Substitutions in a minibinder against homologous-pairing protein 2 homolog

A tyrosine on a strand of homologous-pairing protein 2 homolog offered a binder two things at once: a flat ring to pack against and a hydroxyl for hydrogen bonding. The site around it, on this protein from jawed vertebrates, also included an asparagine-arginine-proline loop and nearby helices.

Target sequence: MSKKDSAAVARILAYLNEKNRPFSAQDVFTNLQKQCGLGKTAVVKAMEQLAQEGKIKEKVYGKQKIYFADQSQFEDVSDADLRKMDDRIGEINTEVQSISQSCRQLDTELKELNSSLTTAEMKAQIQELQAEISGYRERLENIKSATNHVTPEEREKVYKERETYVKEWRKRKRLVSDMMGAILEGYPKSKKHFLEEAGIETDEDHKVTMPNI

Starting binder, a 93-residue helical miniprotein: MSDDDDALDALRALLEELRDNDDDDDDEFDYYAEKFYQAMKDWLDSVINTPAQIARFWRYMEPGDEIAESSDDENRLERLRLFIELFLDFASD

Folding the sequences together gives this model.
Amino acid sequence: MSKKDSAAVARILAYLNEKNRPFSAQDVFTNLQKQCGLGKTAVVKAMEQLAQEGKIKEKVYGKQKIYFADQSQFEDVSDADLRKMDDRIGEINTEVQSISQSCRQLDTELKELNSSLTTAEMKAQIQELQAEISGYRERLENIKSATNHVTPEEREKVYKERETYVKEWRKRKRLVSDMMGAILEGYPKSKKHFLEEAGIETDEDHKVTMPNI
Amino acid sequence: MSDDDDALDALRALLEELRDNDDDDDDEFDYYAEKFYQAMKDWLDSVINTPAQIARFWRYMEPGDEIAESSDDENRLERLRLFIELFLDFASD
Repeated sequence: MSKKDSAAVARILAYLNEKNRPFSAQDVFTNLQKQCGLGKTAVVKAMEQLAQEGKIKEKVYGKQKIYFADQSQFEDVSDADLRKMDDRIGEINTEVQSISQSCRQLDTELKELNSSLTTAEMKAQIQELQAEISGYRERLENIKSATNHVTPEEREKVYKERETYVKEWRKRKRLVSDMMGAILEGYPKSKKHFLEEAGIETDEDHKVTMPNI
Repeated sequence: MSDDDDALDALRALLEELRDNDDDDDDEFDYYAEKFYQAMKDWLDSVINTPAQIARFWRYMEPGDEIAESSDDENRLERLRLFIELFLDFASD
């Protein structure tokens, strides 16, 4: 048995014990397909092996084979314990519903505030992004001052940091542009006028271009 | 109408088919057994699988397994019908 096969068998056993309900081999294959990358034949073989070893149970209804966790490993649950569990679940469901309602109310309030605070929120995000970019620029300048005798490891670190920085710059510039586009659809004046009124400075205002990586 | 109600309605329809069907060949049994498992699976997927509900499910499954495990092939459709009735009693609580 290969390491891959042994790991797959262990994963399937853990899944069946965790869910503790009946499954066909097809169901297990479908549910674990993305996590394990196993073919259906390998899943069927593993489940038959686990059943033969007595680690799971197999029941047959016609051509249908159903597999489930060995129930002897679980403690019996009294009717009193079941009632306690149901009561506790009811309490948790009520709490979840209350929190869900509060979240929906907060979402509504946030949407109502967006129209009155959108420009301020964008300005705050732009300031955060500009501060972060300034921090990366400072780190890069410090690296340049020390680069005359850079080890291969230090050089590789710098290139990876630059790549990360440029990717973040692209993402954030796109986000700001998308937000500006949404605002300008409702704004009665030109983009330039909006930027001046909001006090927003662009990369073009500072003559900065995004490097191609 | 929830997805669990749909699964239970499918089981009720299947039970009516079984009551009207006296032909017990392998293809008929395999058809009903597969339909039963699929509806049971759909029901289990649609409800919250709490530890208490799972424990109640297994209490009902043991008698149903004893009914289905009988080696009397002459009555296997009748045993499947009784198992479906037992499951419907459990799921309708």

Nothing here was measured; every structure and outcome was computed.

In the starting model, the tyrosine, target Y61, touched binder A33, D65 and F83. Binder L44, D45, I54, F57 and W58 gathered around the target's N20-R21-P22 loop. Each mutant was compared with the parent sequence, meaning the best design up to that point.

The first mutant combined A to I at position 33, M to E at position 40 and D to S at position 65, and its predicted association with the target was disfavored relative to the starting parent. It could not be placed reliably. Binder A33 had rested on target Y61, M40 had grazed P22, and D65 had hydrogen-bonded to Y61 beside K59. Serine's shorter reach and missing charge may have mattered, but the three substitutions could not be separated.

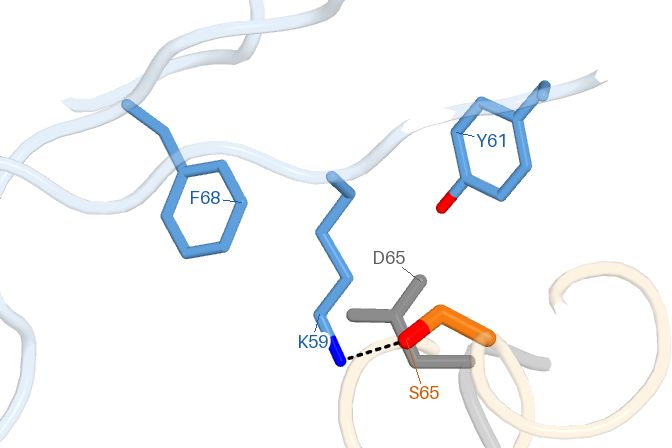
D to S at binder position 65 near target K59, Y61 and F68, with the old side chain gray, the new one orange and target residues blue. Each close-up shows one of several predicted models, with close polar atoms joined by dashes; the description keeps to bonds found in a majority of the models.

L to S at position 44 with D to G at position 65 likely made a far looser binder, for which no dependable model emerged. Binder L44 had covered target R21 and P22, a surface too broad for serine. Glycine left no side chain for target Y61 and tends to destabilize helices. Either change could have been responsible.

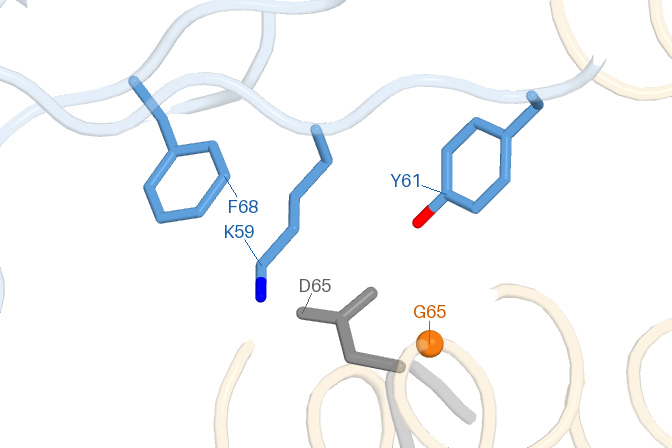
D to G at binder position 65, overlaid on the parent pose near target K59, Y61 and F68.

Carrying W to Y at position 58, the modelled complex appeared far less stable than the parent's, and its arrangement was uncertain. Binder W58 had hydrogen-bonded to the backbone and side chain of target N20 while packing against that loop, F68 and Q71. This lone substitution suggested that aromatic character was not enough: tyrosine has a smaller ring and holds its polar group elsewhere.

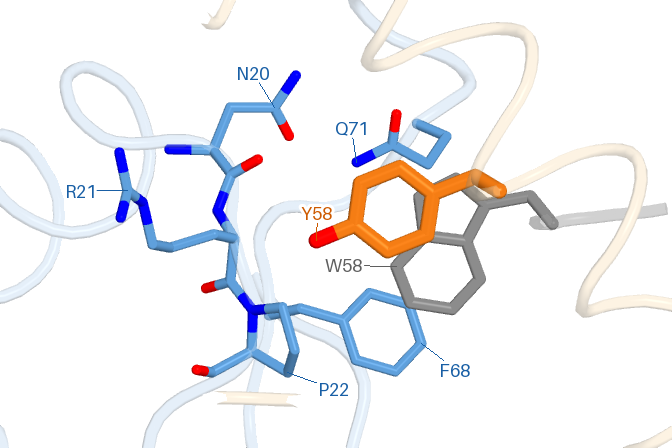
W to Y at binder position 58 among target N20, R21, P22, F68 and Q71.

The predicted outcome for Y to M at position 37 with M to Q at position 40 was a gain. Binder Y37 had hydrogen-bonded to target D27 and the S24 backbone and touched Q64 and I66. In a shifted pose, M37 lay against target Y61 and Q64, and binder E34 also reached Q64. Binder Q40, like the methionine before it, only brushed P22. Flexible packing may have outweighed the lost hydrogen bonds, though neither substitution was tested alone. This mutant became the parent.

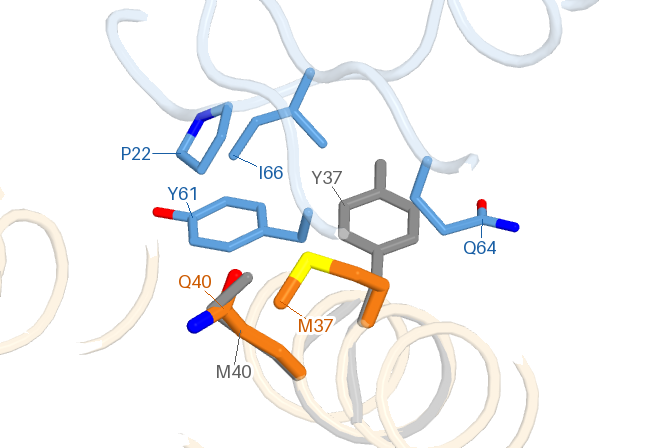
Y to M at binder position 37 and M to Q at position 40 near target P22, Y61, Q64 and I66, with the old binder overlaid on the new pose.

Introduced into that parent, D to Q at position 45 and W to T at position 58 were predicted to loosen binding greatly, leaving no trustworthy pose. Neutral glutamine could not reproduce the salt bridge from binder D45 to target R21. Threonine was probably too small to replace W58, which in this parent also hydrogen-bonded to target Q71.

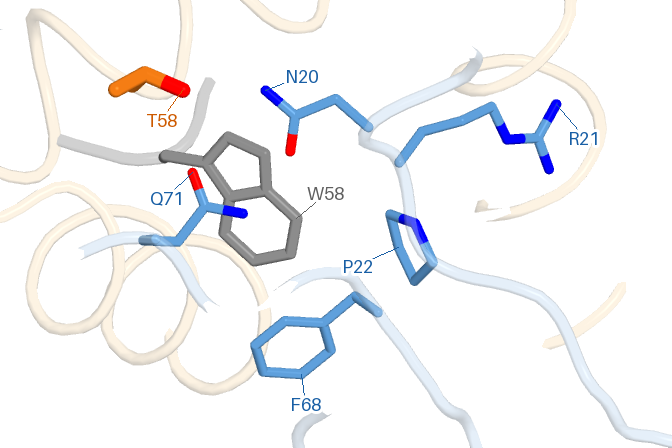
W to T at binder position 58, overlaid on the parent pose near target N20, R21, P22, F68 and Q71.

The mutant with K to F at position 41 came out as likely far looser than the parent and found no settled placement. Binder K41 had lain against target D27. A phenyl ring is a poor partner for a carboxylate, which may have mattered in this sequence background.

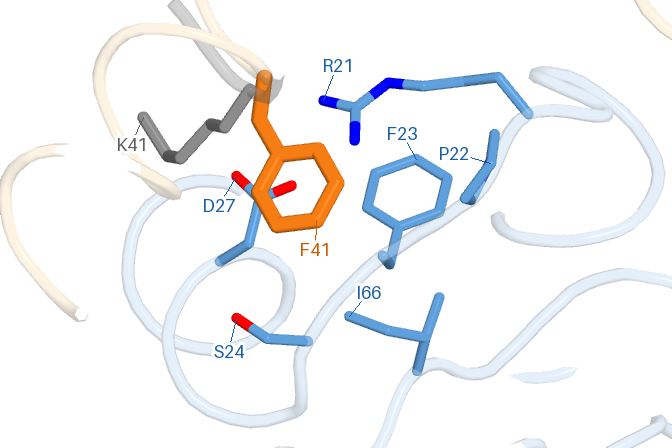
K to F at binder position 41 near target R21, P22, F23, D27 and I66.

For the binder carrying D to W at position 89, predicted association was strongly disfavored, with no reliable model of the complex. Binder D89, on the fourth helix, had made no consistent contact with the target, so the contacts did not explain the loss.

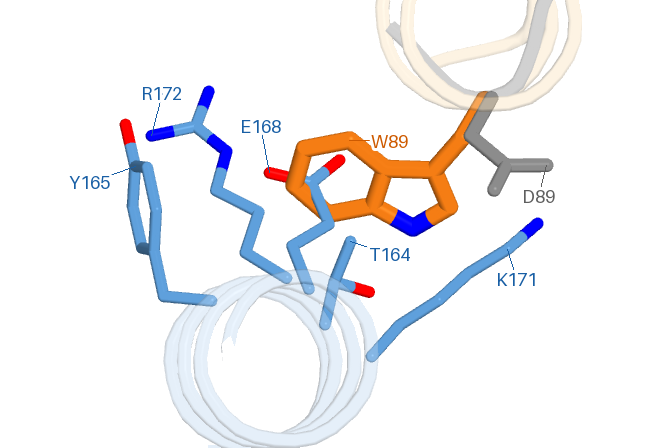
D to W at binder position 89, overlaid on the parent pose near target Y165, E168, K171 and R172.

L to Y at position 82 likely made the binder neither tighter nor looser. Neither side chain steadily touched the target, which probably explained the tolerance, although the hydrogen bond from binder D65 to target Y61 disappeared. The parent was kept.

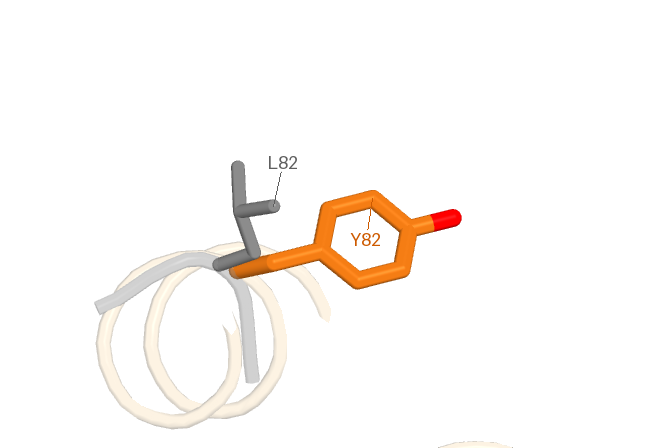
L to Y at binder position 82, with the old binder overlaid on the new pose and no target residue close enough to draw.

With E to N at position 34, W to Y at position 58 and L to Y at position 82, the computed complex appeared far less stable and lacked a well-defined pose. Binder E34 had touched target Q64. The change at 82 had been neutral alone, whereas tyrosine at 58 had been costly in the starting binder, so losing the tryptophan was the likeliest cause.

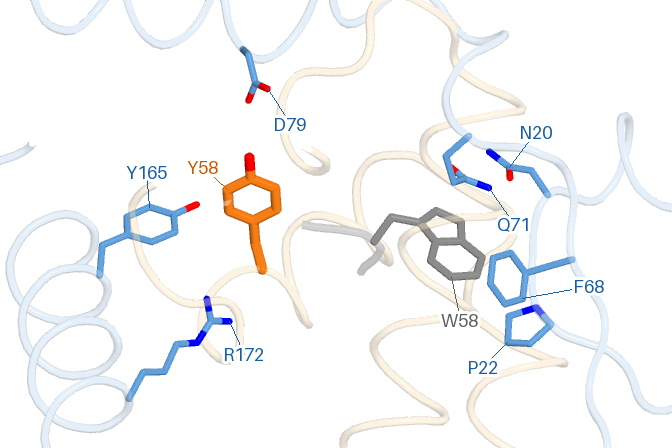
W to Y at binder position 58, overlaid on the parent pose near target N20, P22, F68 and Q71.

The predicted result of I to Y at position 54, W to F at position 58 and D to W at position 93 was a large loss, with no convincing placement. Binder I54 had packed against target N20, while D93 had no regular partner. Phenylalanine cannot donate the hydrogen bond that an indole can, consistent with the earlier losses at 58, though the other substitutions may have contributed.

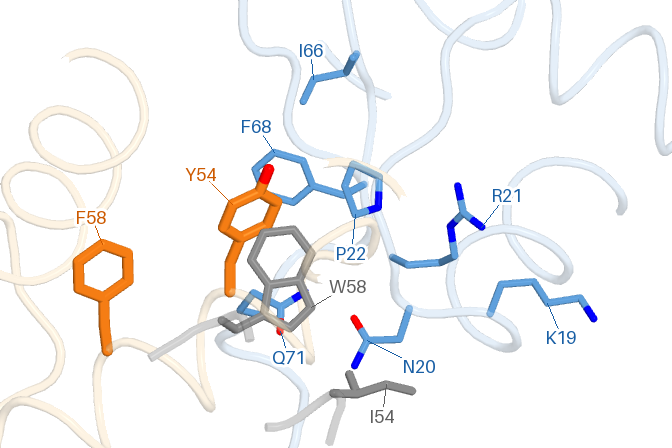
I to Y at binder position 54 and W to F at position 58, overlaid on the parent pose near target K19, N20, R21, P22 and F68.

R to A at position 59 together with D to E at position 65 loosened predicted binding. Alanine gave up the salt bridge from binder R59 to target D79. The pose shifted, and the longer E65 lay against target K59, Y61 and F68 without the aspartate's hydrogen bond to Y61. That packing apparently did not repay the lost polar contacts.

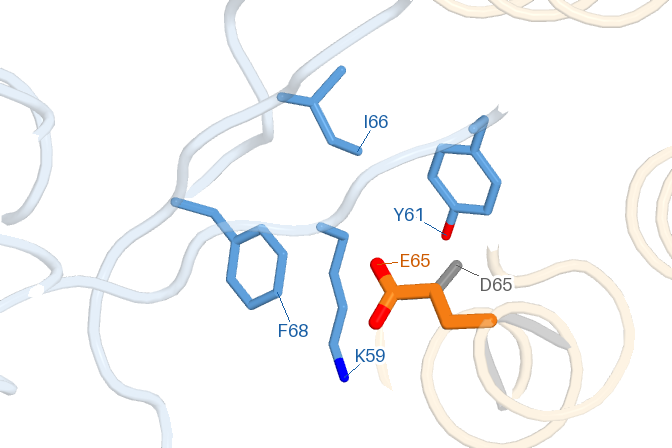
D to E at binder position 65 near target K59, Y61, I66 and F68, with the old binder overlaid on the new pose.

A mutant bearing A to L at position 33, A to P at position 52 and M to F at position 61 was likely tighter than the parent. Binder L33 kept the alanine's contact with target Y61. Binder A52 and M61 had lacked steady partners in the parent, but P52 met target M85 and I89, and F61 met target Y61 and F68. Proline is often tolerated at the start of a helix, where this one sat. Contacts from binder F29, D30 and A68 to target G62, K63 and Y61, respectively, fell away. Added nonpolar packing plausibly drove the gain, and all three substitutions passed into the new parent.

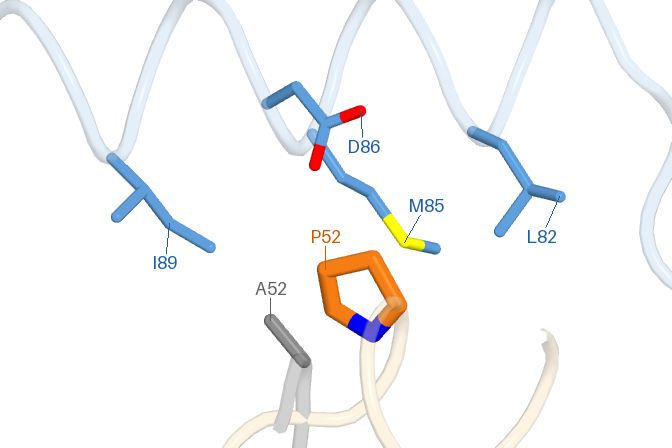
A to P at binder position 52 near target L82, M85, D86 and I89.

With D to M at position 45 and I to V at position 54, modelled association was heavily disfavored and the binder's position was unresolved. Methionine removed the charge paired with target R21, and valine shortened the side chain resting on target N20. Both losses of D45 had thus fared badly, though always alongside another change.

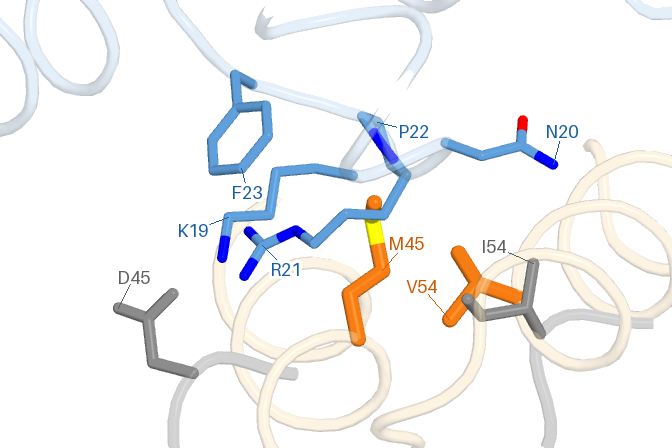
D to M at binder position 45 and I to V at position 54, overlaid on the parent pose near target K19, N20, R21 and P22.

F to I at position 83 likely made a much looser binder, and no credible pose was found. Binder F83 had packed against target Y61. The smaller, branched isoleucine may have failed to reach that ring, or may have disturbed packing between the binder's own helices.

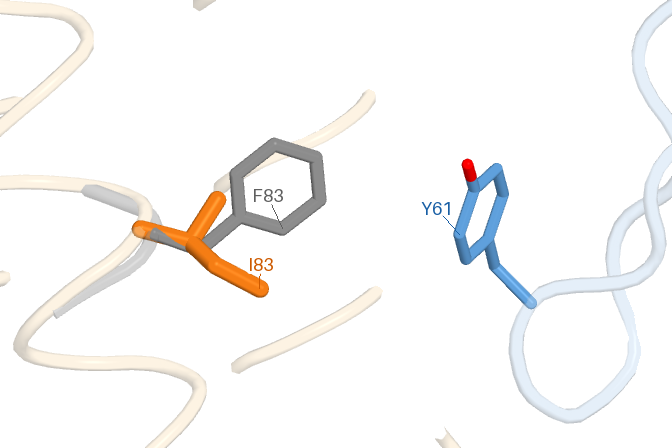
F to I at binder position 83, overlaid on the parent pose beside target Y61.

Carrying A to M at position 68, the predicted complex appeared more stable than the parent's. Binder A68 had scarcely reached target Y61, whereas methionine packed against it, as suits a long, pliable side chain beside an aromatic ring. Binder D30 gained a salt bridge with target K63 and L33 reached Q64, while K41 lost a salt bridge with D27. This single substitution was carried forward.

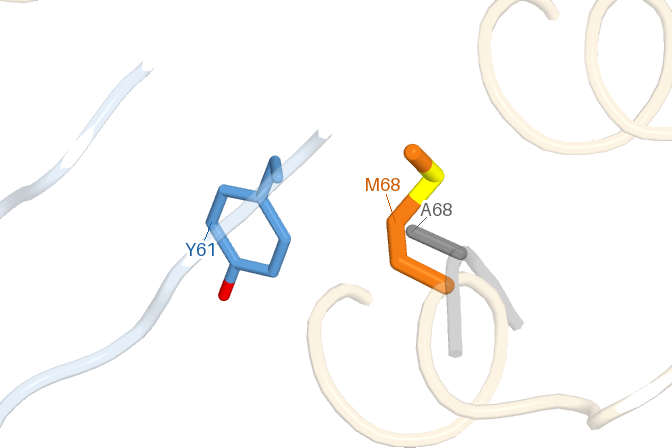
A to M at binder position 68 beside target Y61.

The computed outcome for M to L at position 37 with S to A at position 71 was a large loss, without a reliable pose. Binder M37 had packed against target Y61 and Q64, while S71 lay in a loop with no lasting target contact. Branched leucine may have fitted less well than methionine, but an effect on the loop could not be excluded.

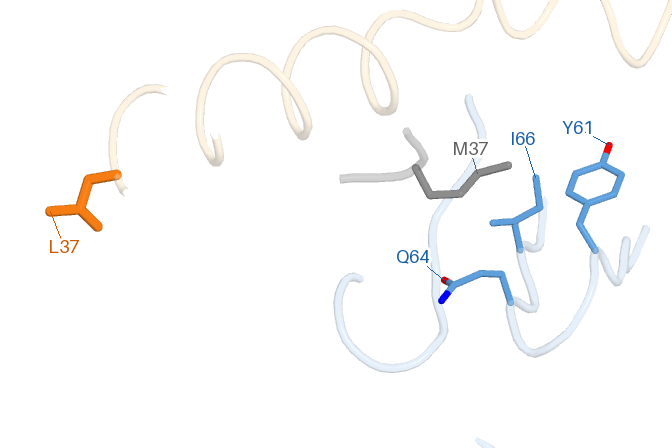
M to L at binder position 37, overlaid on the parent pose near target Y61, Q64 and I66.

Together, K to F at position 41, L to E at position 82 and I to L at position 84 preserved predicted binding. Binder position 41 traded target D27 for P22, F23 and I66, while 82 and 84 stayed out of contact. Binder F61 moved from target F68 to P22, L44 lost P22, and F83 lost Y61. New packing seemed to offset these losses. Since F41 had been very costly alone in an earlier parent, its effect apparently depended on the surrounding sequence. The parent was retained.

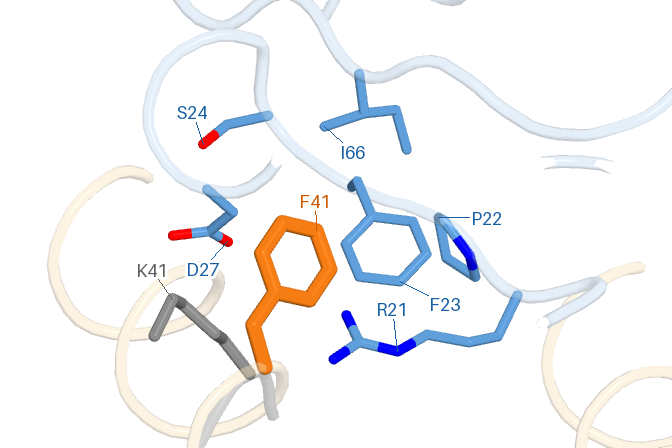
K to F at binder position 41 near target R21, P22, F23, D27 and I66.

The best design overall was therefore the mutant that introduced M68, which also carried L33, M37, Q40, P52 and F61. It was predicted to bind far better than the start, with a confidently modelled interface.

Final binder sequence: MSDDDDALDALRALLEELRDNDDDDDDEFDYYLEKFMQAQKDWLDSVINTPPQIARFWRYFEPGDEIMESSDDENRLERLRLFIELFLDFASD

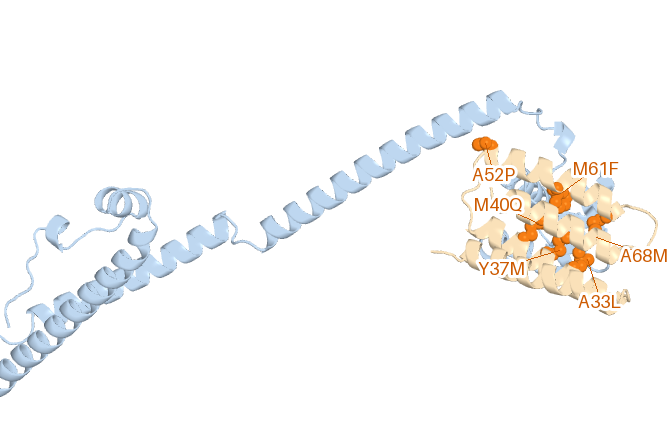
The whole final complex, with the target pale blue, the binder pale orange and side chains that differ from the start as orange spheres.

For this target, the predictions favored tryptophan at binder position 58, hydrogen-bonded to target N20 and flanked by L44, I54 and F57 along the same loop. They also favored nonpolar side chains around target Y61: binder L33, M37, M68 and F83, with F61 nearby on target I66 and F68. Binder P52 added packing on target M85 and I89. Single substitutions supported W58, M68 and F83 directly; most other preferences rested on combined changes or modelled contacts.

Complementary charges bordered this packing in the final model. Binder D30 paired with target K63, D45 with R21, D65 and E69 with K59, R56 with D86, and R59 with D79. The predictions favored keeping these pairs and avoiding smaller residues at 58, isoleucine at 83, tryptophan at 89 and, less certainly, leucine at 37 or replacements for D65.